The binder covers a surface of the DDE-1 domain of human Tigger transposable element-derived protein 3, where helices bearing leucines and basic side chains lie beside a short strand and loop. The binder itself is a helical miniprotein of 88 residues. Nothing here is measured; every structure and outcome is a computed prediction.

Target sequence: FSPEDVFGCAELPLLYRAVPGSFGACDQVQVLLCANSRGTEKRRVLLGGLQAAPRCFFGIRSEALPASYHPDLGIPWLEWLAQFDRDMGQQGRQVALLLAARVVEELAGLPGLYHVKLLPLAASSTTPPLPSSVVRAFKAHYRHRLLGKLAAIQSERDGTSLAEAGAGITVLDALHVASAAWAKVPPQLIFSSF

Starting binder: SRKLNDAELDRAQREASAALDEIARRIRRSEDREYQRRLLRRFLRRHKALVGEFGDDIRRYFLRQVRNARSKQEFLDVVEVIRIIILD

Folding the sequences together gives this model.
């Protein structure tokens, strides 16, 4: 496999907004990041949230969202892998996908994959499925953009508290921020980290 | 921008978490707003490398929130937002 055809993916927990006293539970989402080892191709961000039907999505078709959303704080691995496989088939490609072995072990049954070869990595592996430096860069860009949105909310109305500004961040905002943060991770960082 | 390796980042986050816990305790025990403001300004100075992992404008943002805070609860809210941004 060439570097363009080796992909890594990882899921990570994220507090999608910064509300005082919300520490941990209710604002947590799961984020799925995926890129090829060259850094030239990034998969659409997927965000797994608690809300089944966020009201902030009302009137927006799922295709128009800046990232994919899945309810129940989960990554829909079977559906995601099947779509990845279809996309590679449509491109006439054969690719390798690095992922945590735990994901494969926890699936009820593997999908029939014709174009994507899974390379499961054990938790003890010295090579993570997606380099930790890439995950850190994503989180740094996410936090930076989130603070920009907090500042904008506070500037719109004099006296808006930090708590009020944080509560004004929606899951739709999180999709936009995550998509933009992922796009901002430089290809050179991804390539040098693999 | 300067990057910490994984071990350095983990250590810095643990130290910052402990410092924020102590700062919150001292804020709760005091009615002196200038003392409370001084605690958070000192935190942002002493933990500049960790906060700088997220960008120089992040530290400036928090310094502004500390400058503008007027109540005990507002200072505690700054502590909690810092915790979310740098420890999540």
């Amino acid at each position: 496999f060439s570097p363009e055809d080796v992909f890594g993916c990882a899921e990570l927990p994220l507090l999608y907004r910064a509300v005082p006293g919300s520490f941990g539970a209710c604002d947590q989402v799961q984020v799925l990041l995926c890129a090829n080892s060259r850094g030239t191709e990034k998969r659409r961000v997927l965000l797994g949230g608690l809300q089944a039907a966020p009201r902030c999505f009302f009137g927006i078709r799922s295709e128009a969202l800046p990232a994919s959303y899945h309810p129940d704080l989960g990554i829909p691995w079977l559906e995601w892998l099947a779509q990845f496989d279809r996309d590679m088939g449509q491109q006439g490609r054969q690719v390798a996908l690095l992922l945590a072995a735990r994901v494969v072990e926890e699936l009820a049954g593997l999908p029939g994959l014709y174009h994507v070869k899974l390379l499961p990595l054990a938790a003890s592996s010295t090579t993570p499925p997606l380099p930790s430096s890439v995950v850190r860069a994503f989180k740094a860009h996410y936090r930076h953009r989130l603070l920009g949105k907090l500042a904008a909310i506070q500037s719109e109305r004099d006296g808006t508290s930090l708590a009020e500004a944080g509560a004004g961040i929606t899951v739709l905002d999180a999709l936009h921020v995550a998509s933009a943060a992922w796009a901002k991770v430089p290809p050179q960082l991804i390539f040098s980290s693999f | 921008s300067r990057k910490l390796n994984d071990a350095e980042l983990d250590r810095a986050q643990r130290e910052a978490s402990a410092a924020l816990d102590e700062i919150a305790r001292r804020i709760r025990r005091s009615e002196d707003r200038e003392y409370q403001r001084r605690l958070l300004r000192r935190f942002l100075r002493r933990h500049k490398a960790l906060v700088g992992e997220f960008g120089d404008d992040i530290r400036r943002y928090f310094l502004r929130q500390v400058r503008n805070a007027r109540s005990k609860q507002e200072f505690l809210d700054v502590v909690e937002v810092i915790r979310i941004i740098i420890l999540d």

Each design is made from the parent, the best design so far, and compared with it. Mutations are always in the binder, and they carry forward only when a design becomes the new parent.

## Design 1: L9W

Problem: I'm deciding whether to order the L9W variant. Is it predicted to bind better or worse than the starting binder?

Solution: Better, and it becomes the parent. Leu9, in binder helix 1, rests against the target's Arg136. Trp9 keeps that contact, and the backbone of binder Leu4 gains a hydrogen bond to the same arginine. The broad indole ring probably offers arginine a better packing surface.

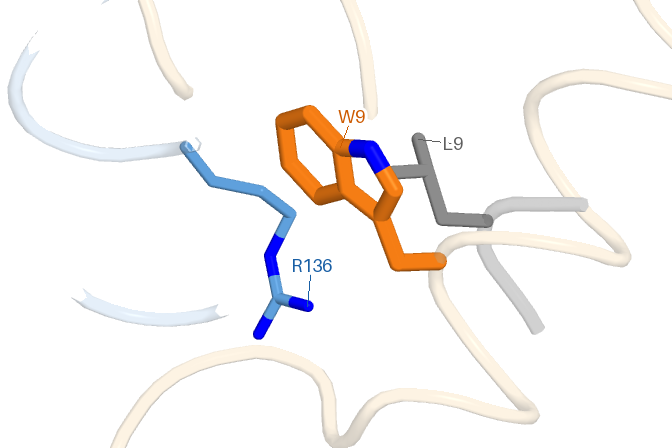
L9W beside target Arg136, with the old side chain gray, the new one orange and the target blue. Dashes in these pictures mark polar contacts in a single prediction; a bond that most other predictions lack is treated as absent in the text.

## Design 2: I85M

Problem: Would I85M help or hurt the interaction?

Solution: Neither, in the prediction. Ile85, in helix 4, touches target Arg143, while the longer methionine also reaches Ala18, Leu146 and Leu147. Binder Asp88 meanwhile trades target Leu15 for a salt bridge to Lys139, so gains and losses may cancel.

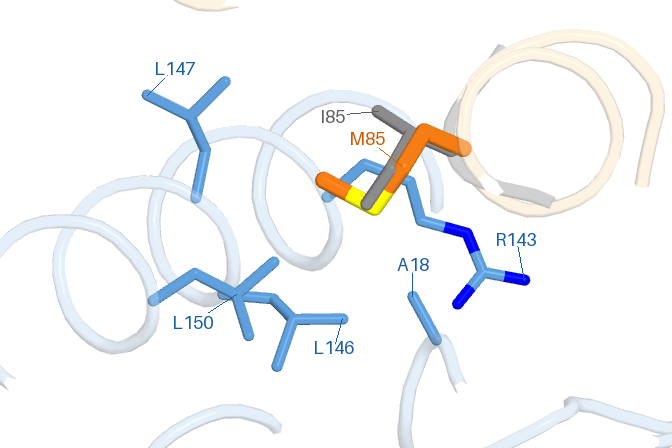
I85M with target Ala18, Arg143, Leu146, Leu147 and Leu150.

## Design 3: F62V+V81F

Problem: Is F62V+V81F an improvement over the parent?

Solution: No, it is a predicted step backward. Phe62, in helix 3, grazes target Leu147, whereas valine makes no lasting contact. In helix 4, Phe81 keeps the target's Leu162 but exchanges Pro20 for Ala18 and Leu150. Binder Asp88 loses its hold on target Leu15 and its salt bridge to Arg143. The bulky ring may displace helix 4, though either mutation could be responsible.

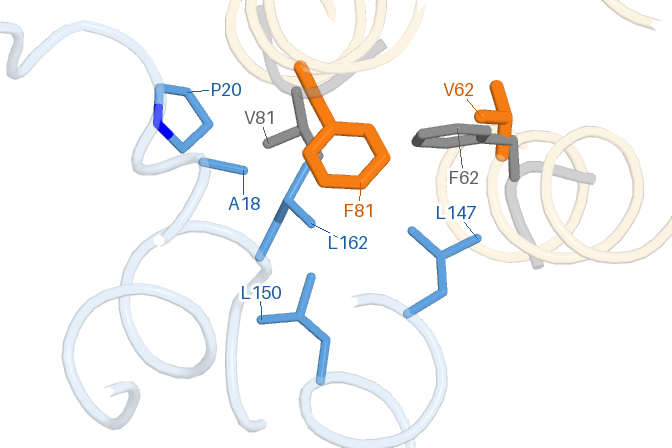
F62V+V81F with target Ala18, Pro20, Leu147, Leu150 and Leu162.

## Design 4: I85F

Problem: If I order I85F, should I expect better or worse binding?

Solution: Neither; expect about the same. The ring extends position 85 from target Arg143 to Ala18, Leu146, Leu147 and Leu150, while binder Phe54 loses touch with Arg143. As with methionine, covering more of this hydrophobic patch brings no clear benefit.

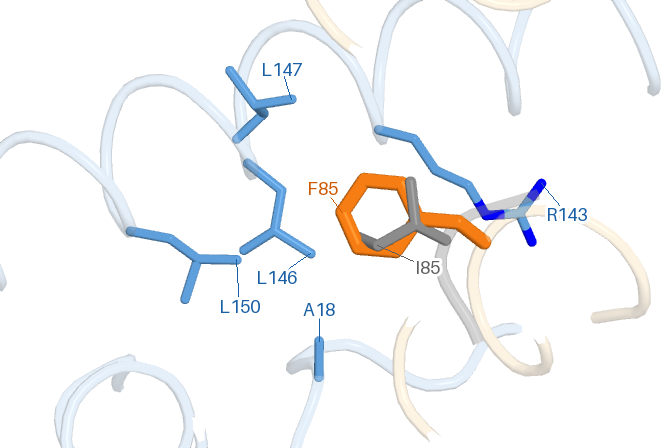
I85F with target Ala18, Arg143, Leu146, Leu147 and Leu150.

## Design 5: D6P+Y61F

Problem: Would D6P+Y61F help or hurt?

Solution: It helps slightly in the prediction and becomes the parent. In helix 1, Pro6 gives up the aspartate's hydrogen bond to target Ser132 and salt bridge to Arg136. In helix 3, Phe61 loses the tyrosine's hydrogen bond to target Gln154, keeps Leu147, Ala151 and Leu162, and adds Leu150. A nonpolar ring plausibly suits this greasy patch, but neither mutation is tested alone.

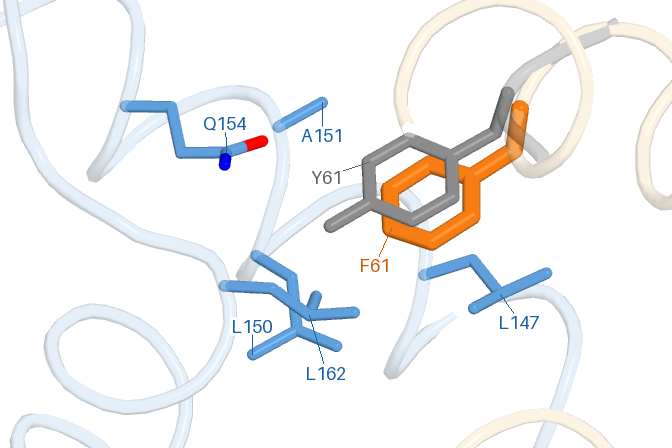
Y61F with target Leu147, Leu150, Ala151, Gln154 and Leu162.

## Design 6: F54Y+Q65N

Problem: Does F54Y+Q65N improve on the parent?

Solution: No, predicted binding is on par. Tyr54, in helix 2, keeps the phenylalanine's packing against target Ala140, His141 and His144 and adds a hydrogen bond to His141. Asn65, in helix 3, bonds to target Gln154 and touches Leu162 just as glutamine does. Both changes largely preserve the existing chemistry.

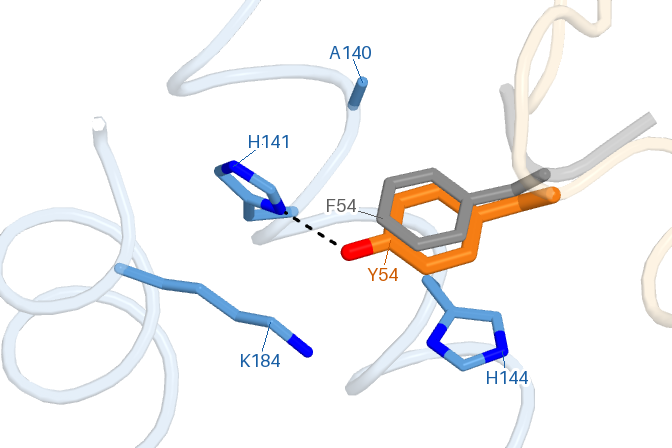
F54Y with target Ala140, His141, His144 and Lys184.

## Design 7: V81G+I84M

Problem: I'm considering V81G+I84M. Should it bind better or worse than the parent?

Solution: Far worse; predicted binding drops sharply. In the parent, Val81 lies against target Ala18, Pro20 and Leu162, and Ile84 against Leu15, Ala18 and Phe23. The variant cannot be placed reliably, so its contacts are unknown. Glycine removes a packing side chain and may destabilize helix 4, although methionine could share the blame.

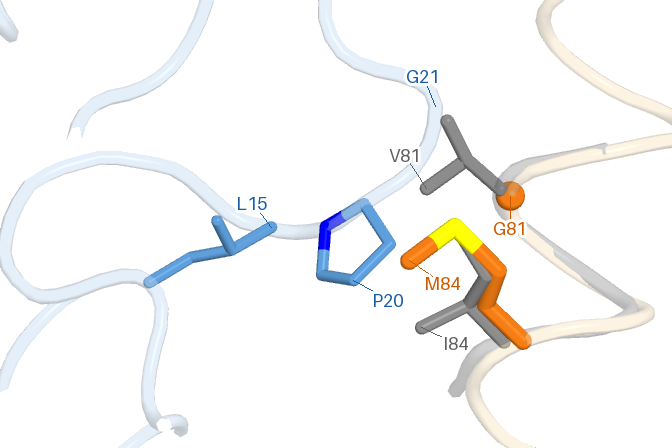
V81G+I84M near target Leu15, Pro20 and Gly21, with the old binder laid onto the new pose.

## Design 8: V81L+D88E

Problem: Would V81L+D88E help or hurt the interaction?

Solution: It is predicted to hurt badly. Of the valine's target partners, Leu81 retains only Leu162. At the binder's tail, Glu88 keeps a backbone hydrogen bond to target Arg143, adds one to Lys139 and touches Phe23. Farther away, binder Phe54 loses target Ala140, His141 and His144. This suggests the binder sits differently, through either mutation or both.

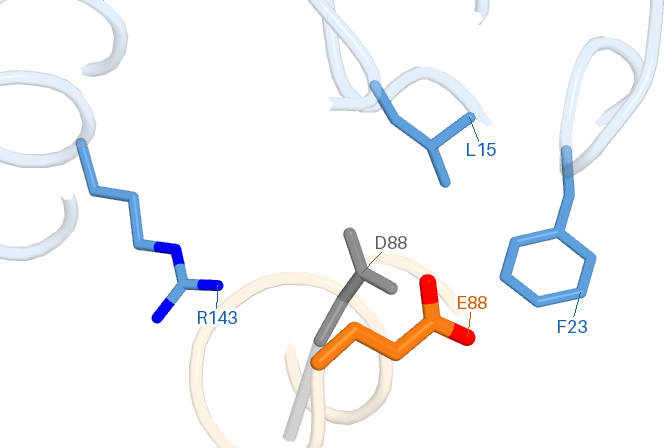
D88E with target Leu15, Phe23 and Arg143.

## Design 9: D88H

Problem: Is D88H an improvement?

Solution: No, it is modelled as on par. In this parent, Asp88 holds target Arg143 only through its backbone. His88 keeps that bond, adds one to Lys139 and leans on Leu15 and Phe23, while binder Trp9 slips off target Arg136. The side chain's negative charge appears dispensable here.

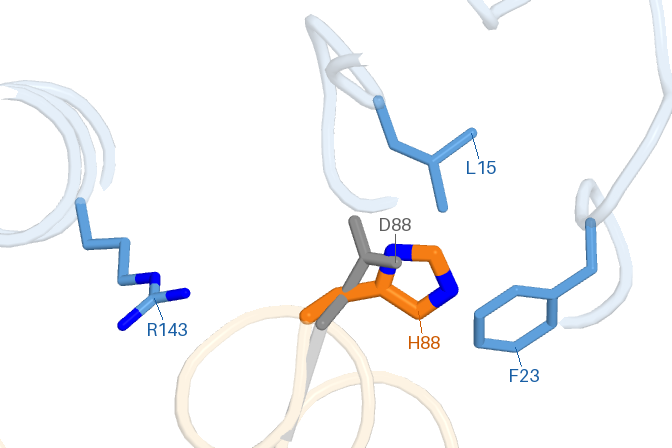
D88H with target Leu15, Phe23 and Arg143.

## Design 10: D57Y+I84F

Problem: Suppose I order D57Y+I84F. Is predicted binding better or worse?

Solution: Neither, it is about the same. In helix 3, Tyr57 still touches target His144 but swaps the aspartate's hydrogen bond for packing against Leu147. Phe84 keeps target Leu15 and Phe23 and loses Ala18. The rings seem tolerated together, though opposing effects could be hidden.

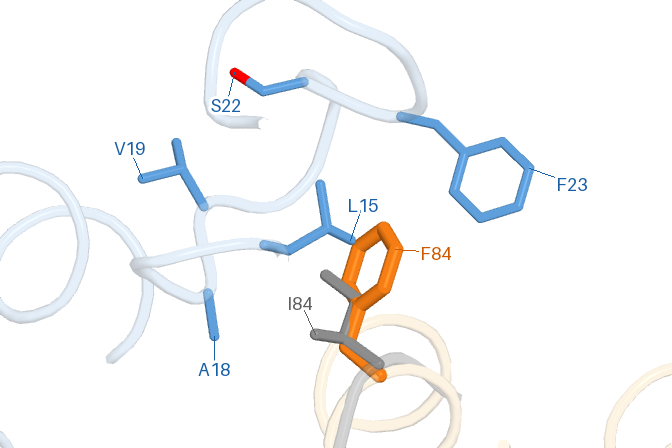
I84F with target Leu15, Ala18, Val19, Ser22 and Phe23.

## Design 11: I58A

Problem: Would I58A help or hurt?

Solution: It helps predicted binding and becomes the parent. Ile58, in helix 3, presses against target Leu147, which alanine hardly reaches. Binder Phe62 now packs there, Phe54 moves from target His141 and His144 to Arg143, and binder Asp88 regains its hydrogen bond to the backbone of target Leu15. The smaller side chain may let its neighbors settle more comfortably.

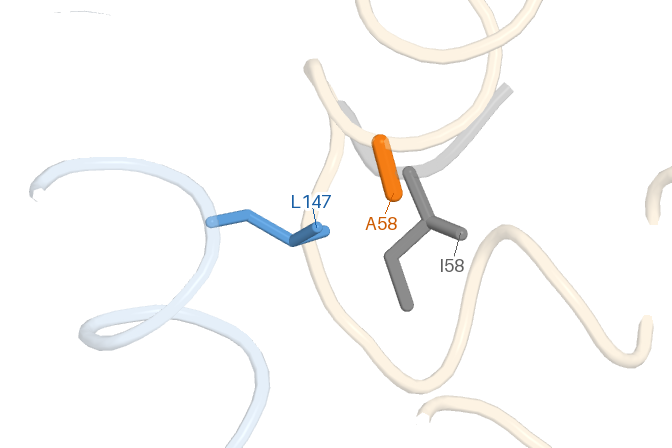
I58A beside target Leu147.

## Design 12: W9E+D57E

Problem: Is W9E+D57E an improvement over the parent?

Solution: No, the prediction is a step backward. Glu9 only brushes target Arg136, where tryptophan packs, and Glu57 loses the aspartate's hydrogen bond to target His144. Binder Asp88 also loses its hydrogen bond to target Leu15 and salt bridge to Arg143. An opposite charge apparently cannot stand in for the ring, although the mutations' costs cannot be separated.

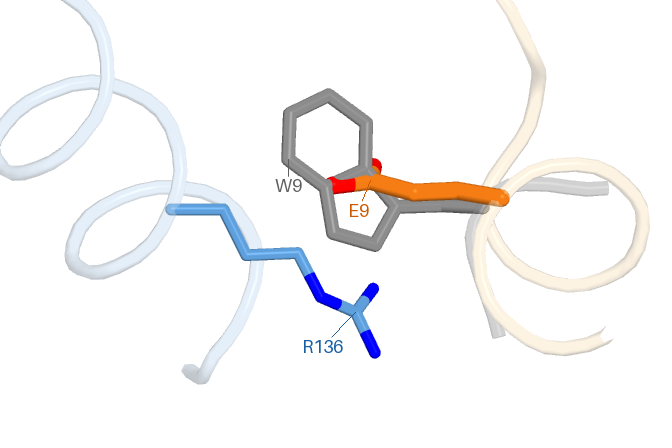
W9E beside target Arg136.

## Design 13: F54Y

Problem: I'm weighing F54Y on its own. Should I expect better or worse binding than the parent's?

Solution: Neither; it is predicted to be about the same. Either ring lies against target Ala140 and Arg143, and the hydroxyl finds no hydrogen-bond partner on the target. Binder Arg83 and Ile84 pick up target Phe23 without evident benefit.

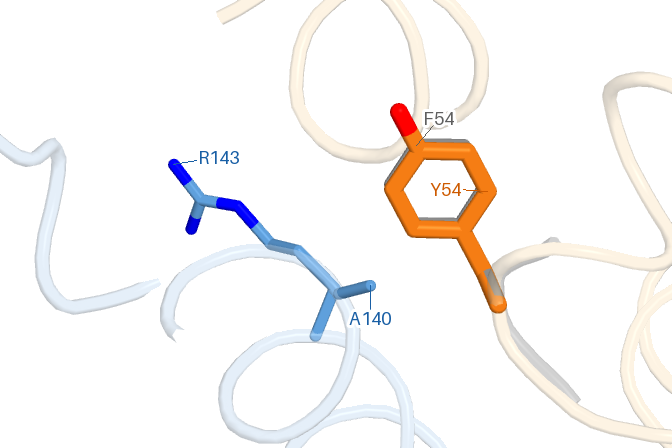
F54Y with target Ala140 and Arg143.

## Design 14: D10Q

Problem: Would D10Q help or hurt the interaction?

Solution: Neither, really, as modelled. Asp10, in helix 1, forms a salt bridge with target Arg136, while glutamine has no stable partner. Binder Glu53 takes up a salt bridge to that arginine and the Leu4 backbone hydrogen-bonds to it, which may compensate.

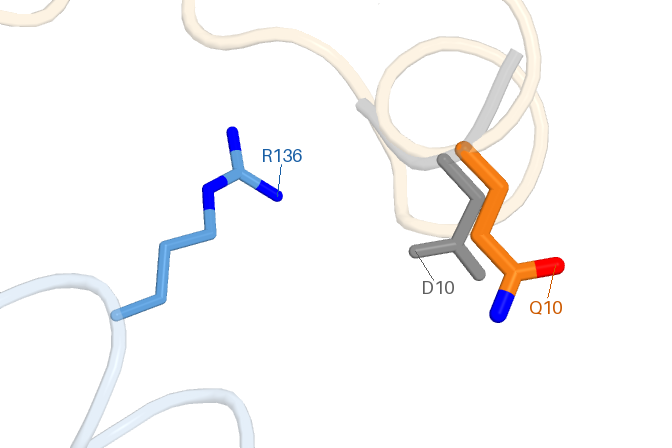
D10Q beside target Arg136.

## What the target wants

The best of the series is Design 11, which carries D6P+L9W+I58A+Y61F and is predicted to bind far better than the start.

Its sequence: SRKLNPAEWDRAQREASAALDEIARRIRRSEDREYQRRLLRRFLRRHKALVGEFGDDARRFFLRQVRNARSKQEFLDVVEVIRIIILD

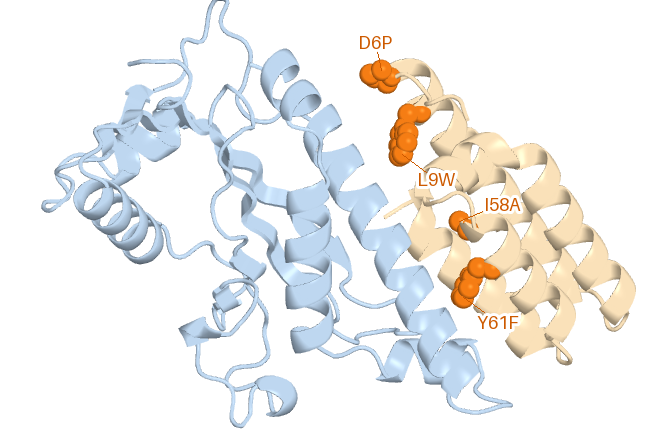
The final complex, with the target pale blue, the binder pale orange and side chains that differ from the start as orange spheres.

Along the target's helices, the predictions favor aromatic packing: binder Trp9 against target Arg136, phenylalanine or tyrosine at 54 against Ala140 and Arg143, and Phe61 against Leu147, Leu150, Ala151 and Leu162. Nearby, position 58 does better with alanine than isoleucine. The best design also keeps hydrogen bonds from binder Asp57 and Gln65 to target His144 and Gln154, respectively.

In binder helix 4, the predictions favor keeping the compact Val81 against target Pro20 and Leu162. Positions 84 and 85 can accept larger hydrophobic side chains without clear gain, and the acids at 10 and 88 are each replaceable.

The predictions argue against putting glutamates at 9 and 57 together, and against replacing Val81. Every design that changes this valine fares worse, though each also carries a second mutation.